Reading an antibody interface on an ester cyclase

The target is an ester cyclase from Acetobacteraceae, possibly a single domain of it, with this sequence: MSPAEEANAAAIRAFYAELWEQGDLSRLPALMHEEVAFQGTFGQVMRGHDAFAAYVRSVRLAFSEYRCDVRDLLAQDDRVAARVGFSGRHEAGPFLDFPPTGRNLTWEGVGFFRLEAGRIRHLWVMGDMLGLLGQLKG

The binder is an antibody Fv with a heavy chain (HC) and a light chain (LC), and it starts as: VH: QVQLQESGPGLVKPSQTLSLTCSFSGFSLSRLDSAVGWIRQPSGKGLEWLAHILSLDIKYYNPSLKSRLTISKDTSKNQVSLKITSVTAADTAVYFCAHLLVFMRAFDYWGQGTLVTVSS VL: DIQMTQSTSSLSASVGDRVTITCRASQSVTGALNWYQQKPGKAVKLLIYYADVLHSGVPSRFSGSGSGTDYTLTISSLQQEDFATYFCQQSLTVYFTFGQGTKLEIK

Modelled complex:
């Protein structure tokens, strides 16, 4: 990998570790462009730091011990693709409009990122919703 | 683009069942990110959430009214229905249906509302 | 059961004023707080979600702030079209509750 590709890969690992796993939203301006566009598993396109921060908070609200594990990562030019494992104890709030189940949930997702000057400009994410919904229903 | 419209009887007698239909376009209840809810407003008063229904037919009801409420959907017709049994004058209100963003938990688009009067 | 209280039921102001509307939850809602605008004869509009995120198409003169139990909606320079009733709503639970509303009137 080139130095730029290595830096992009590091930025995506920091994105999952710092913003998602640690919930440290103070790092958001260093990792994401002000005009970032992101599309979650459901297909809605959202823009900007405030919308993304609210999205992270809404997901994390549901869990204690929320974890993100980057399991595979490929970087080429200004693109990064990552396969990520997620887990958390669903006891703190609603998730996908399911009240707390008390279960440890685990699921995988993939993200496709485009970076500009080392910061995320576009993000597309798809998760294993069928497996996740099976756990939520019990 | 997202539009919702309520239809209802206008006038209902006490003790009868009030039936409401929400017809919508610009989204589908086959998607996990969308739900439809019902909110009502008595004249000169605030908003009261009644119920909402998700794509997986998961339903939540206002606990104070739960025994009287039934929400259902017909995904192929883009419709959601609400029934309220044993109505009284206290059920006189404007009834709204609204789209619920499942992750952000906000009612981002509302219908214009339909007035229902409970009177003998 | 989370109660939402808007202590001011009616508020008078002039075009150009800075207006603040408050909302208090009976327990912390951790930022799960939305603001809505209602005008007579018009559909209710979402203004702010998750305490401080402006909904698409809402003018930038609207802003939200707060945490825990105390939240505010601010209109930085009131316009003629902003005279309406404003409601807060908690979204922490699947059982939504609204404040009683604050009617903003022409002074």
């Amino acid at each position: 990998m080139s130095p730029a590709e290595e830096a992009n890969a590091a930025a995506i690992r920091a994105f999952y570790a710092e913003l998602w796993e640690q919930g440290d939203l103070s790092r958001l301006p260093a990792l994401m462009h002000e005009e970032v566009a992101f599309q979650g598993t459901f297909g809605q396109v959202m823009r900007g730091h405030d919308a993304f921060a609210a999205y992270v908070r809404s997901v994390r609200l549901a869990f204690s011990e929320y974890r993100c594990d980057v399991r595979d990562l490929l970087a080429q030019d200004d693109r990064v693709a990552a396969r990520v494992g997620f887990s958390g104890r669903h006891e703190a709030g609603p998730f996908l409009d399911f009240p707390p189940t008390g279960r440890n949930l685990t699921w995988e997702g993939v993200g496709f990122f485009r970076l500009e000057a080392g910061r995320i400009r576009h993000l597309w994410v798809m998760g294993d919703m069928l497996g996740l919904l099976g756990q939520l229903k019990g | 683009q997202v539009q919702l419209q309520e239809s209802g009887p206008g006038l209902v007698k006490p003790s009868q069942t009030l039936s409401l239909t929400c017809s919508f376009s610009g989204f589908s209840l086959s998607r996990l990110d969308s739900a439809v809810g019902w909110i009502r407003q008595p004249s000169g008063k605030g908003l009261e959430w009644l119920a909402h229904i998700l794509s997986l037919d998961i339903k939540y009801y206002n606990p104070s009214l739960k025994s009287r409420l039934t929400i259902s959907k017909d995904t192929s017709k883009n419709q959601v229905s609400l029934k309220i049994t044993s109505v009284t004058a206290a059920d006189t209100a404007v009834y709204f249906c609204a789209h619920l963003l499942v992750f952000m938990r906000a009612f981002d688009y509302w219908g214009q509302g339909t007035l229902v009067t409970v009177s003998s | 059961d989370i109660q939402m209280t808007q202590s001011t039921s009616s508020l008078s102001a002039s075009v150009g004023d800075r207006v603040t509307i408050t909302c208090r939850a009976s327990q912390s809602v951790t930022g799960a707080l939305n603001w809505y605008q209602q005008k007579p004869g018009k559909a209710v509009k979402l203004l702010i979600y998750y305490a401080d995120v402006l909904h698409s198409g809402v003018p930038s003169r609207f802003s939200g702030s707060g945490s825990g139990t105390d939240y505010t909606l601010t209109i930085s320079s009131l316009q003629q079209e902003d005279f309406a009733t404003y409601f807060c709503q908690q979204s922490l639970t699947v059982y939504f509750t609204f404040g009683q509303g604050t009617k903003l009137e022409i002074k």

The site on the target includes a helical stretch from D50 to L61, a loop carrying F42, Q44 and M46, and another loop from A92 to P99. Much of it is hydrophobic, with charges at D50, R57, R60 and D97. Binder residues are marked HC or LC, unmarked residues belong to the target, and numbering is sequential along each chain. Every structure and outcome here is predicted by computation, and none is measured.

Q: What happens with T to R at position 30 of the LC?

A: Predicted affinity is far higher, and the mutation is kept. The threonine only grazes L61, whereas the arginine lies against it and hydrogen-bonds to the backbones of L61 and A92. Its length plausibly lets it bridge the helix and the loop.

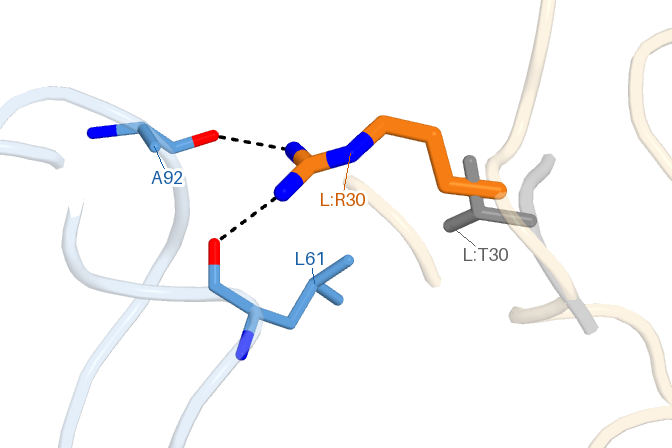
T to R at LC position 30 beside L61 and A92, with the old side chain gray, the new one orange and target residues blue. Only one of the repeated predictions is pictured each time, with dashes for its possible hydrogen bonds; a bond that most other predictions lack is treated as absent in the text.

Q: How does R to G at LC position 30 fare with V to N at LC position 53?

A: This candidate is a far poorer predicted binder and is set aside. Glycine gives up the arginine's hydrogen bonds, while the asparagine trades contact with D50 for a hydrogen bond to R57. New contacts elsewhere with Q44, S58 and L61 do not make up the difference, and either mutation could contribute to the loss.

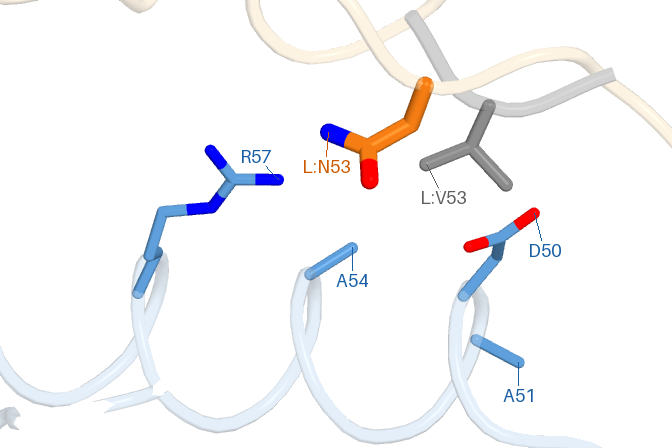
V to N at LC position 53, with D50, A51, A54 and R57.

Q: What about L to I at HC position 100 and D to T at LC position 52?

A: Predicted affinity is about the same, and neither is kept. HC position 100 loses a marginal touch on D97, and LC position 52 loses its salt bridge to R57. That bridge appears dispensable here, perhaps because water competes well for both charges.

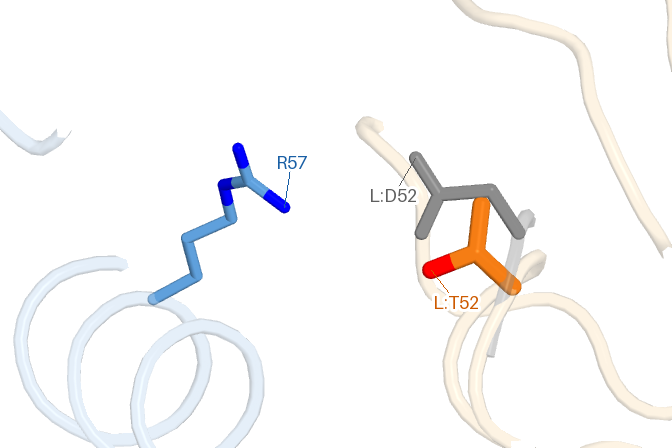
D to T at LC position 52, with R57.

Q: What follows from I to L at HC position 58 and V to I at HC position 102?

A: The pair is computed to be favorable and carries forward. HC position 58 rests against F98 either way. Isoleucine at HC position 102, a carbon larger than valine, retains L96 and also reaches D97. Fuller packing against the loop may explain the gain, though neither mutation is tested alone.

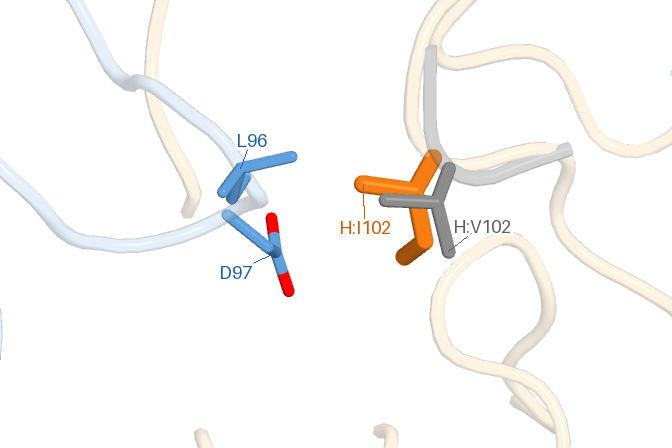
V to I at HC position 102, with L96 and D97.

Q: Suppose the HC takes L to T at position 54 and L to N at position 101?

A: This outperforms the best design so far in silico and replaces it. The threonine contacts D97 as the leucine does, but a small polar side chain may be a more suitable neighbor for a carboxylate. HC position 101 has no lasting target contact in either form. Elsewhere, LC Y49 meets A54 and the backbone of LC Y50 hydrogen-bonds to R57, so the benefit may be partly indirect.

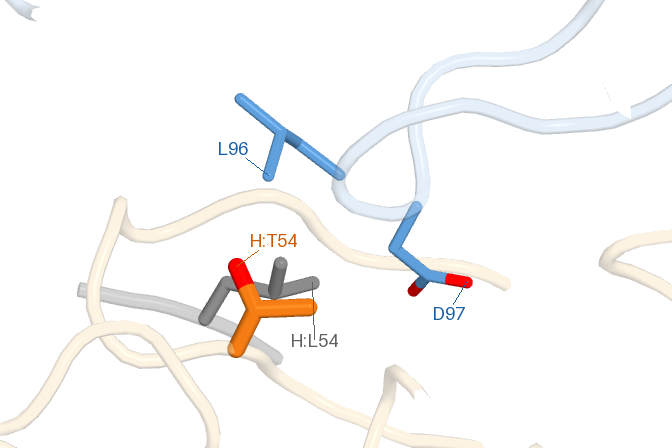
L to T at HC position 54, with L96 and D97.

Q: How do L to I at HC position 56 and Y to W at HC position 60 compare?

A: They are computed to be roughly neutral and are not adopted. Tryptophan preserves the contacts with P99 and the D97 backbone and adds a hydrogen bond to the D97 side chain. The isoleucine keeps F98 but loses L133, and LC Y50 loses its backbone bond to R57. Gains and losses may cancel.

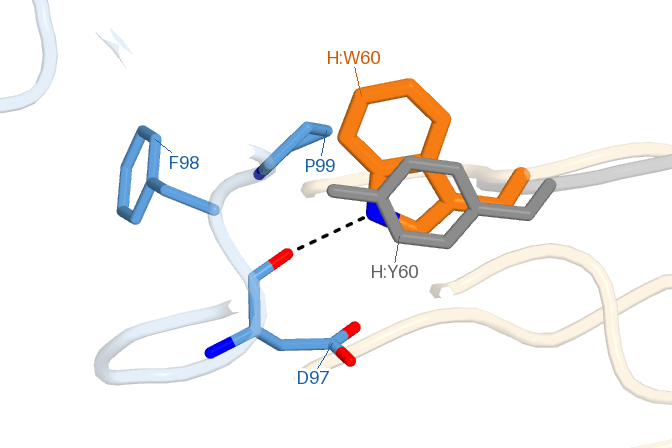
Y to W at HC position 60, with D97, F98 and P99.

Q: What if L to N at HC position 58 joins R to S at LC position 30 and T to S at LC position 93?

A: Predicted affinity hardly moves, so the best design so far stands. The asparagine still meets F98, and LC position 93 makes no stable contact. Serine at LC position 30 loses the bonds to L61 and A92. The contacts do not explain why this is tolerated, but the arginine is evidently not required in every setting.

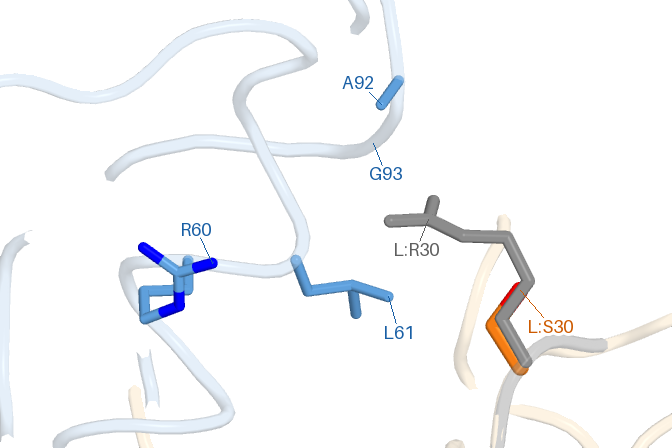
R to S at LC position 30, with R60, L61, A92 and G93.

Q: What comes of L to I at HC position 58 with Y to F at LC position 50?

A: The candidate is a comparable predicted binder and is not kept. HC position 58 again holds on to F98. The phenylalanine lies along A54, R57, S58 and L61 without the backbone bond to R57, and HC F103 gains contact with S58 and V59. The ring at LC position 50 may matter more than its hydroxyl.

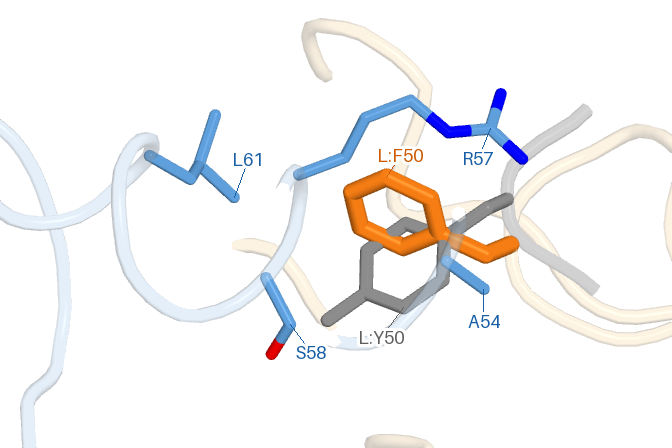
Y to F at LC position 50, with A54, R57, S58 and L61.

Q: And N to S at HC position 101, F to L at HC position 103 and V to T at LC position 53?

A: Predicted affinity is higher, and all three carry forward. The leucine keeps F42 and Y55 and exchanges L96 for M46, while the serine makes no persistent contact. The threonine, similar in size to valine but bearing a hydroxyl, settles against D50 and hydrogen-bonds to R57. Nearby, LC A32 gains L61 and LC Y50 bonds to the S58 backbone, though LC Y49 leaves A54. A closer fit along the helix is plausible, but the credit belongs to the set.

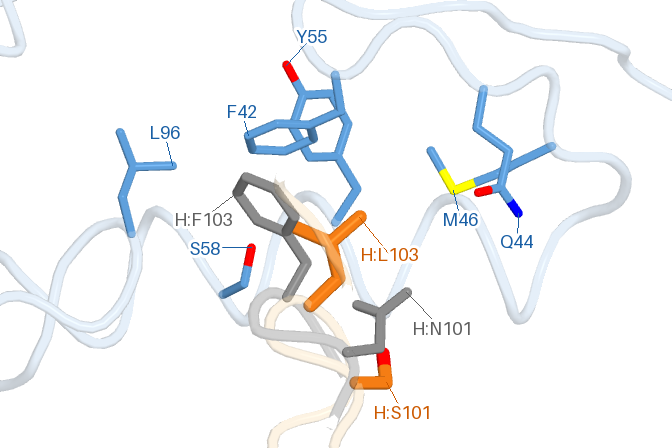
F to L at HC position 103 and N to S at HC position 101, with F42, M46, Y55 and L96.

Q: What is the effect of L to F at HC position 56 and L to R at HC position 103?

A: The candidate underperforms by a wide margin in silico and is dropped. The phenylalanine contacts L133 in place of F98. The arginine bonds to the Q44 backbone but loses F42, and LC Y50 loses its hydrogen bonds to the helix. Placing a charge against the largely nonpolar M46 and Y55 is a likely cost, although the phenylalanine may share the blame.

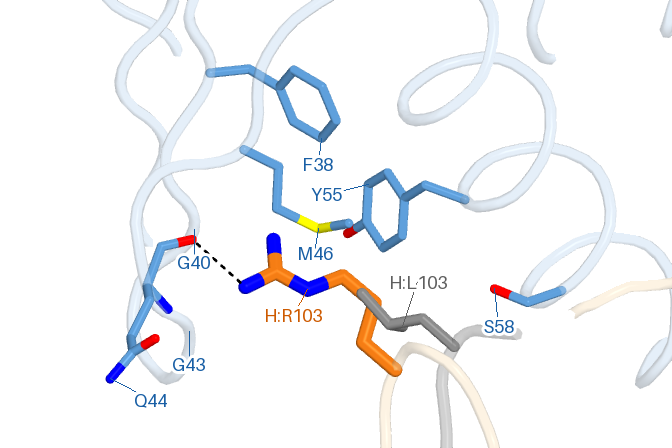
L to R at HC position 103, with Q44, M46, Y55 and S58.

Q: How does the design respond to R to I at HC position 105 and G to D at LC position 31?

A: The pair is computed to be unfavorable and is discarded. Isoleucine cannot replace the salt bridge to D97 and only skims P94, against which the arginine rests. The new aspartate merely brushes R57. Losing the charge pair at D97 seems the simplest explanation, though it is not isolated.

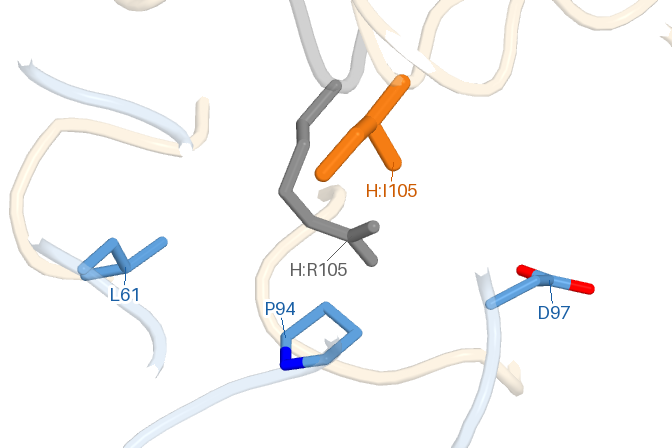
R to I at HC position 105, with L61, P94 and D97.

Q: What about T to I at HC position 54 with D to E at LC position 52?

A: Predicted affinity is lower, and neither is kept. Glutamate maintains the salt bridge to R57 and isoleucine still contacts D97, while LC Y50 loses its bond to the S58 backbone. That loss may matter, as may the return of a hydrophobic side chain beside D97.

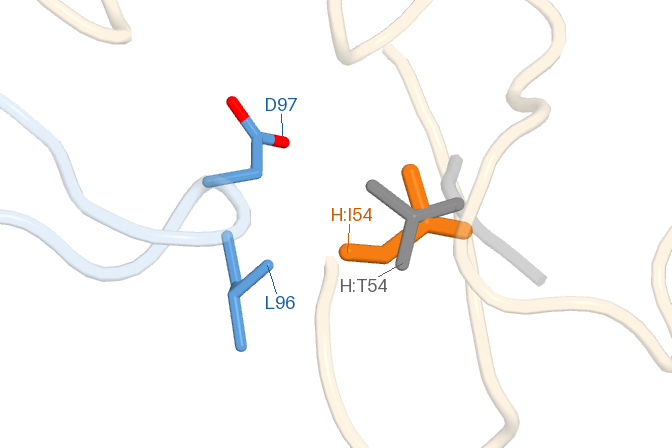
T to I at HC position 54, with L96 and D97.

Q: What does T to N at HC position 54 do alone?

A: It performs about equally in silico, so threonine stays. Asparagine hydrogen-bonds to D97 where threonine simply sits against it. This fits the idea that small polar residues suit the position, with no clear reward for the added bond.

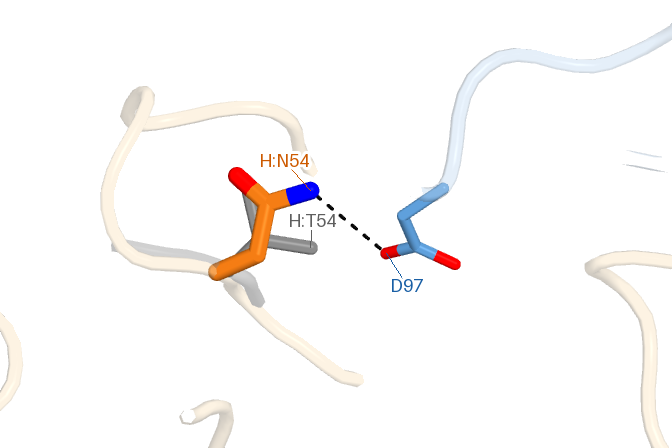
T to N at HC position 54, with D97.

Q: How do L to S at HC position 32 and Y to R at HC position 60 fare?

A: Predicted binding is essentially unchanged, and they are left out. The arginine keeps the bond to the D97 backbone and adds a salt bridge, but gives up P99. The serine scarcely reaches F42, which HC L103 also loses. Reduced hydrophobic contact may offset the new charge pair.

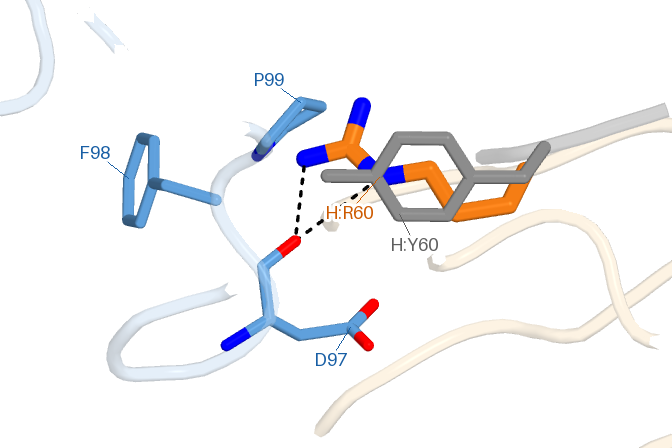
Y to R at HC position 60, with D97, F98 and P99.

Q: What happens with L to F at HC position 103 and T to S at LC position 93?

A: The result is a similar predicted binder, and the best design so far is retained. Phenylalanine keeps M46 and Y55 and swaps F42 for S58, while the serine has no regular target partner. Either hydrophobic residue seems to serve at HC position 103, which suggests that the earlier gain with leucine owes something to its companion mutations.

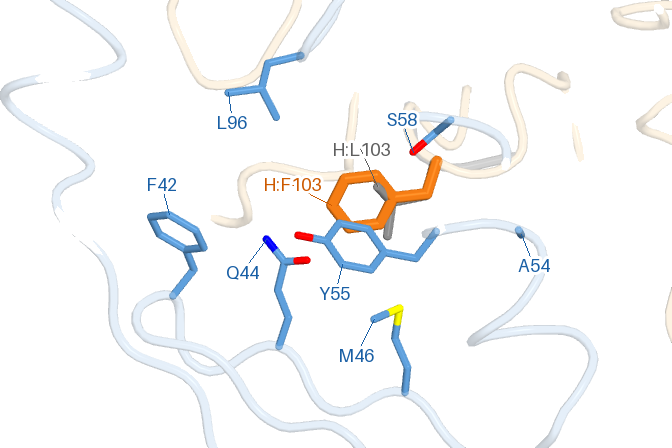
L to F at HC position 103, with F42, M46, Y55 and S58.

The best design overall, a far better predicted binder than the start, is: VH: QVQLQESGPGLVKPSQTLSLTCSFSGFSLSRLDSAVGWIRQPSGKGLEWLAHITSLDLKYYNPSLKSRLTISKDTSKNQVSLKITSVTAADTAVYFCAHLSILMRAFDYWGQGTLVTVSS VL: DIQMTQSTSSLSASVGDRVTITCRASQSVRGALNWYQQKPGKAVKLLIYYADTLHSGVPSRFSGSGSGTDYTLTISSLQQEDFATYFCQQSLTVYFTFGQGTKLEIK

It differs from the start at HC T54, HC L58, HC S101, HC I102, HC L103, LC R30 and LC T53, and its interface is modelled with confidence.

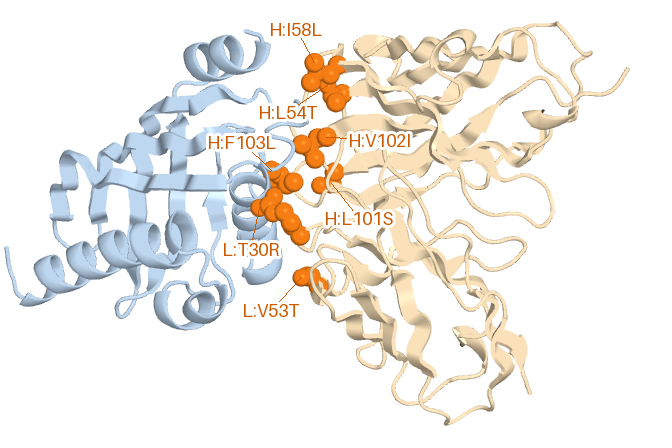
The whole final complex, with the target pale blue, the binder pale orange and side chains that differ from the start as orange spheres.

Around the target's D97, the predictions favor polar partners: a positive charge at HC position 105, hydrogen bonds from HC H52 and HC position 60, and a small polar residue at HC position 54. Hydrophobic contacts flank these, with HC I102 on L96 and HC L56 and HC L58 on F98, although HC position 58 tolerates variety. The patch around F42, M46 and Y55 suits leucine or phenylalanine at HC position 103.

Along the helix, the predictions favor an aromatic ring at LC position 50, threonine at LC position 53 beside D50 and R57, and arginine at LC position 30 reaching L61 and A92. That arginine gives the only gain traced to a single mutation, yet serine is tolerated there in one combination.

The choices to avoid, each seen only alongside another mutation, are arginine at HC position 103, loss of the charge at HC position 105, a bulky hydrophobic residue at HC position 54 and glycine at LC position 30. An extra hydrogen bond or salt bridge does not by itself promise higher predicted affinity, so weigh it against the packing it displaces.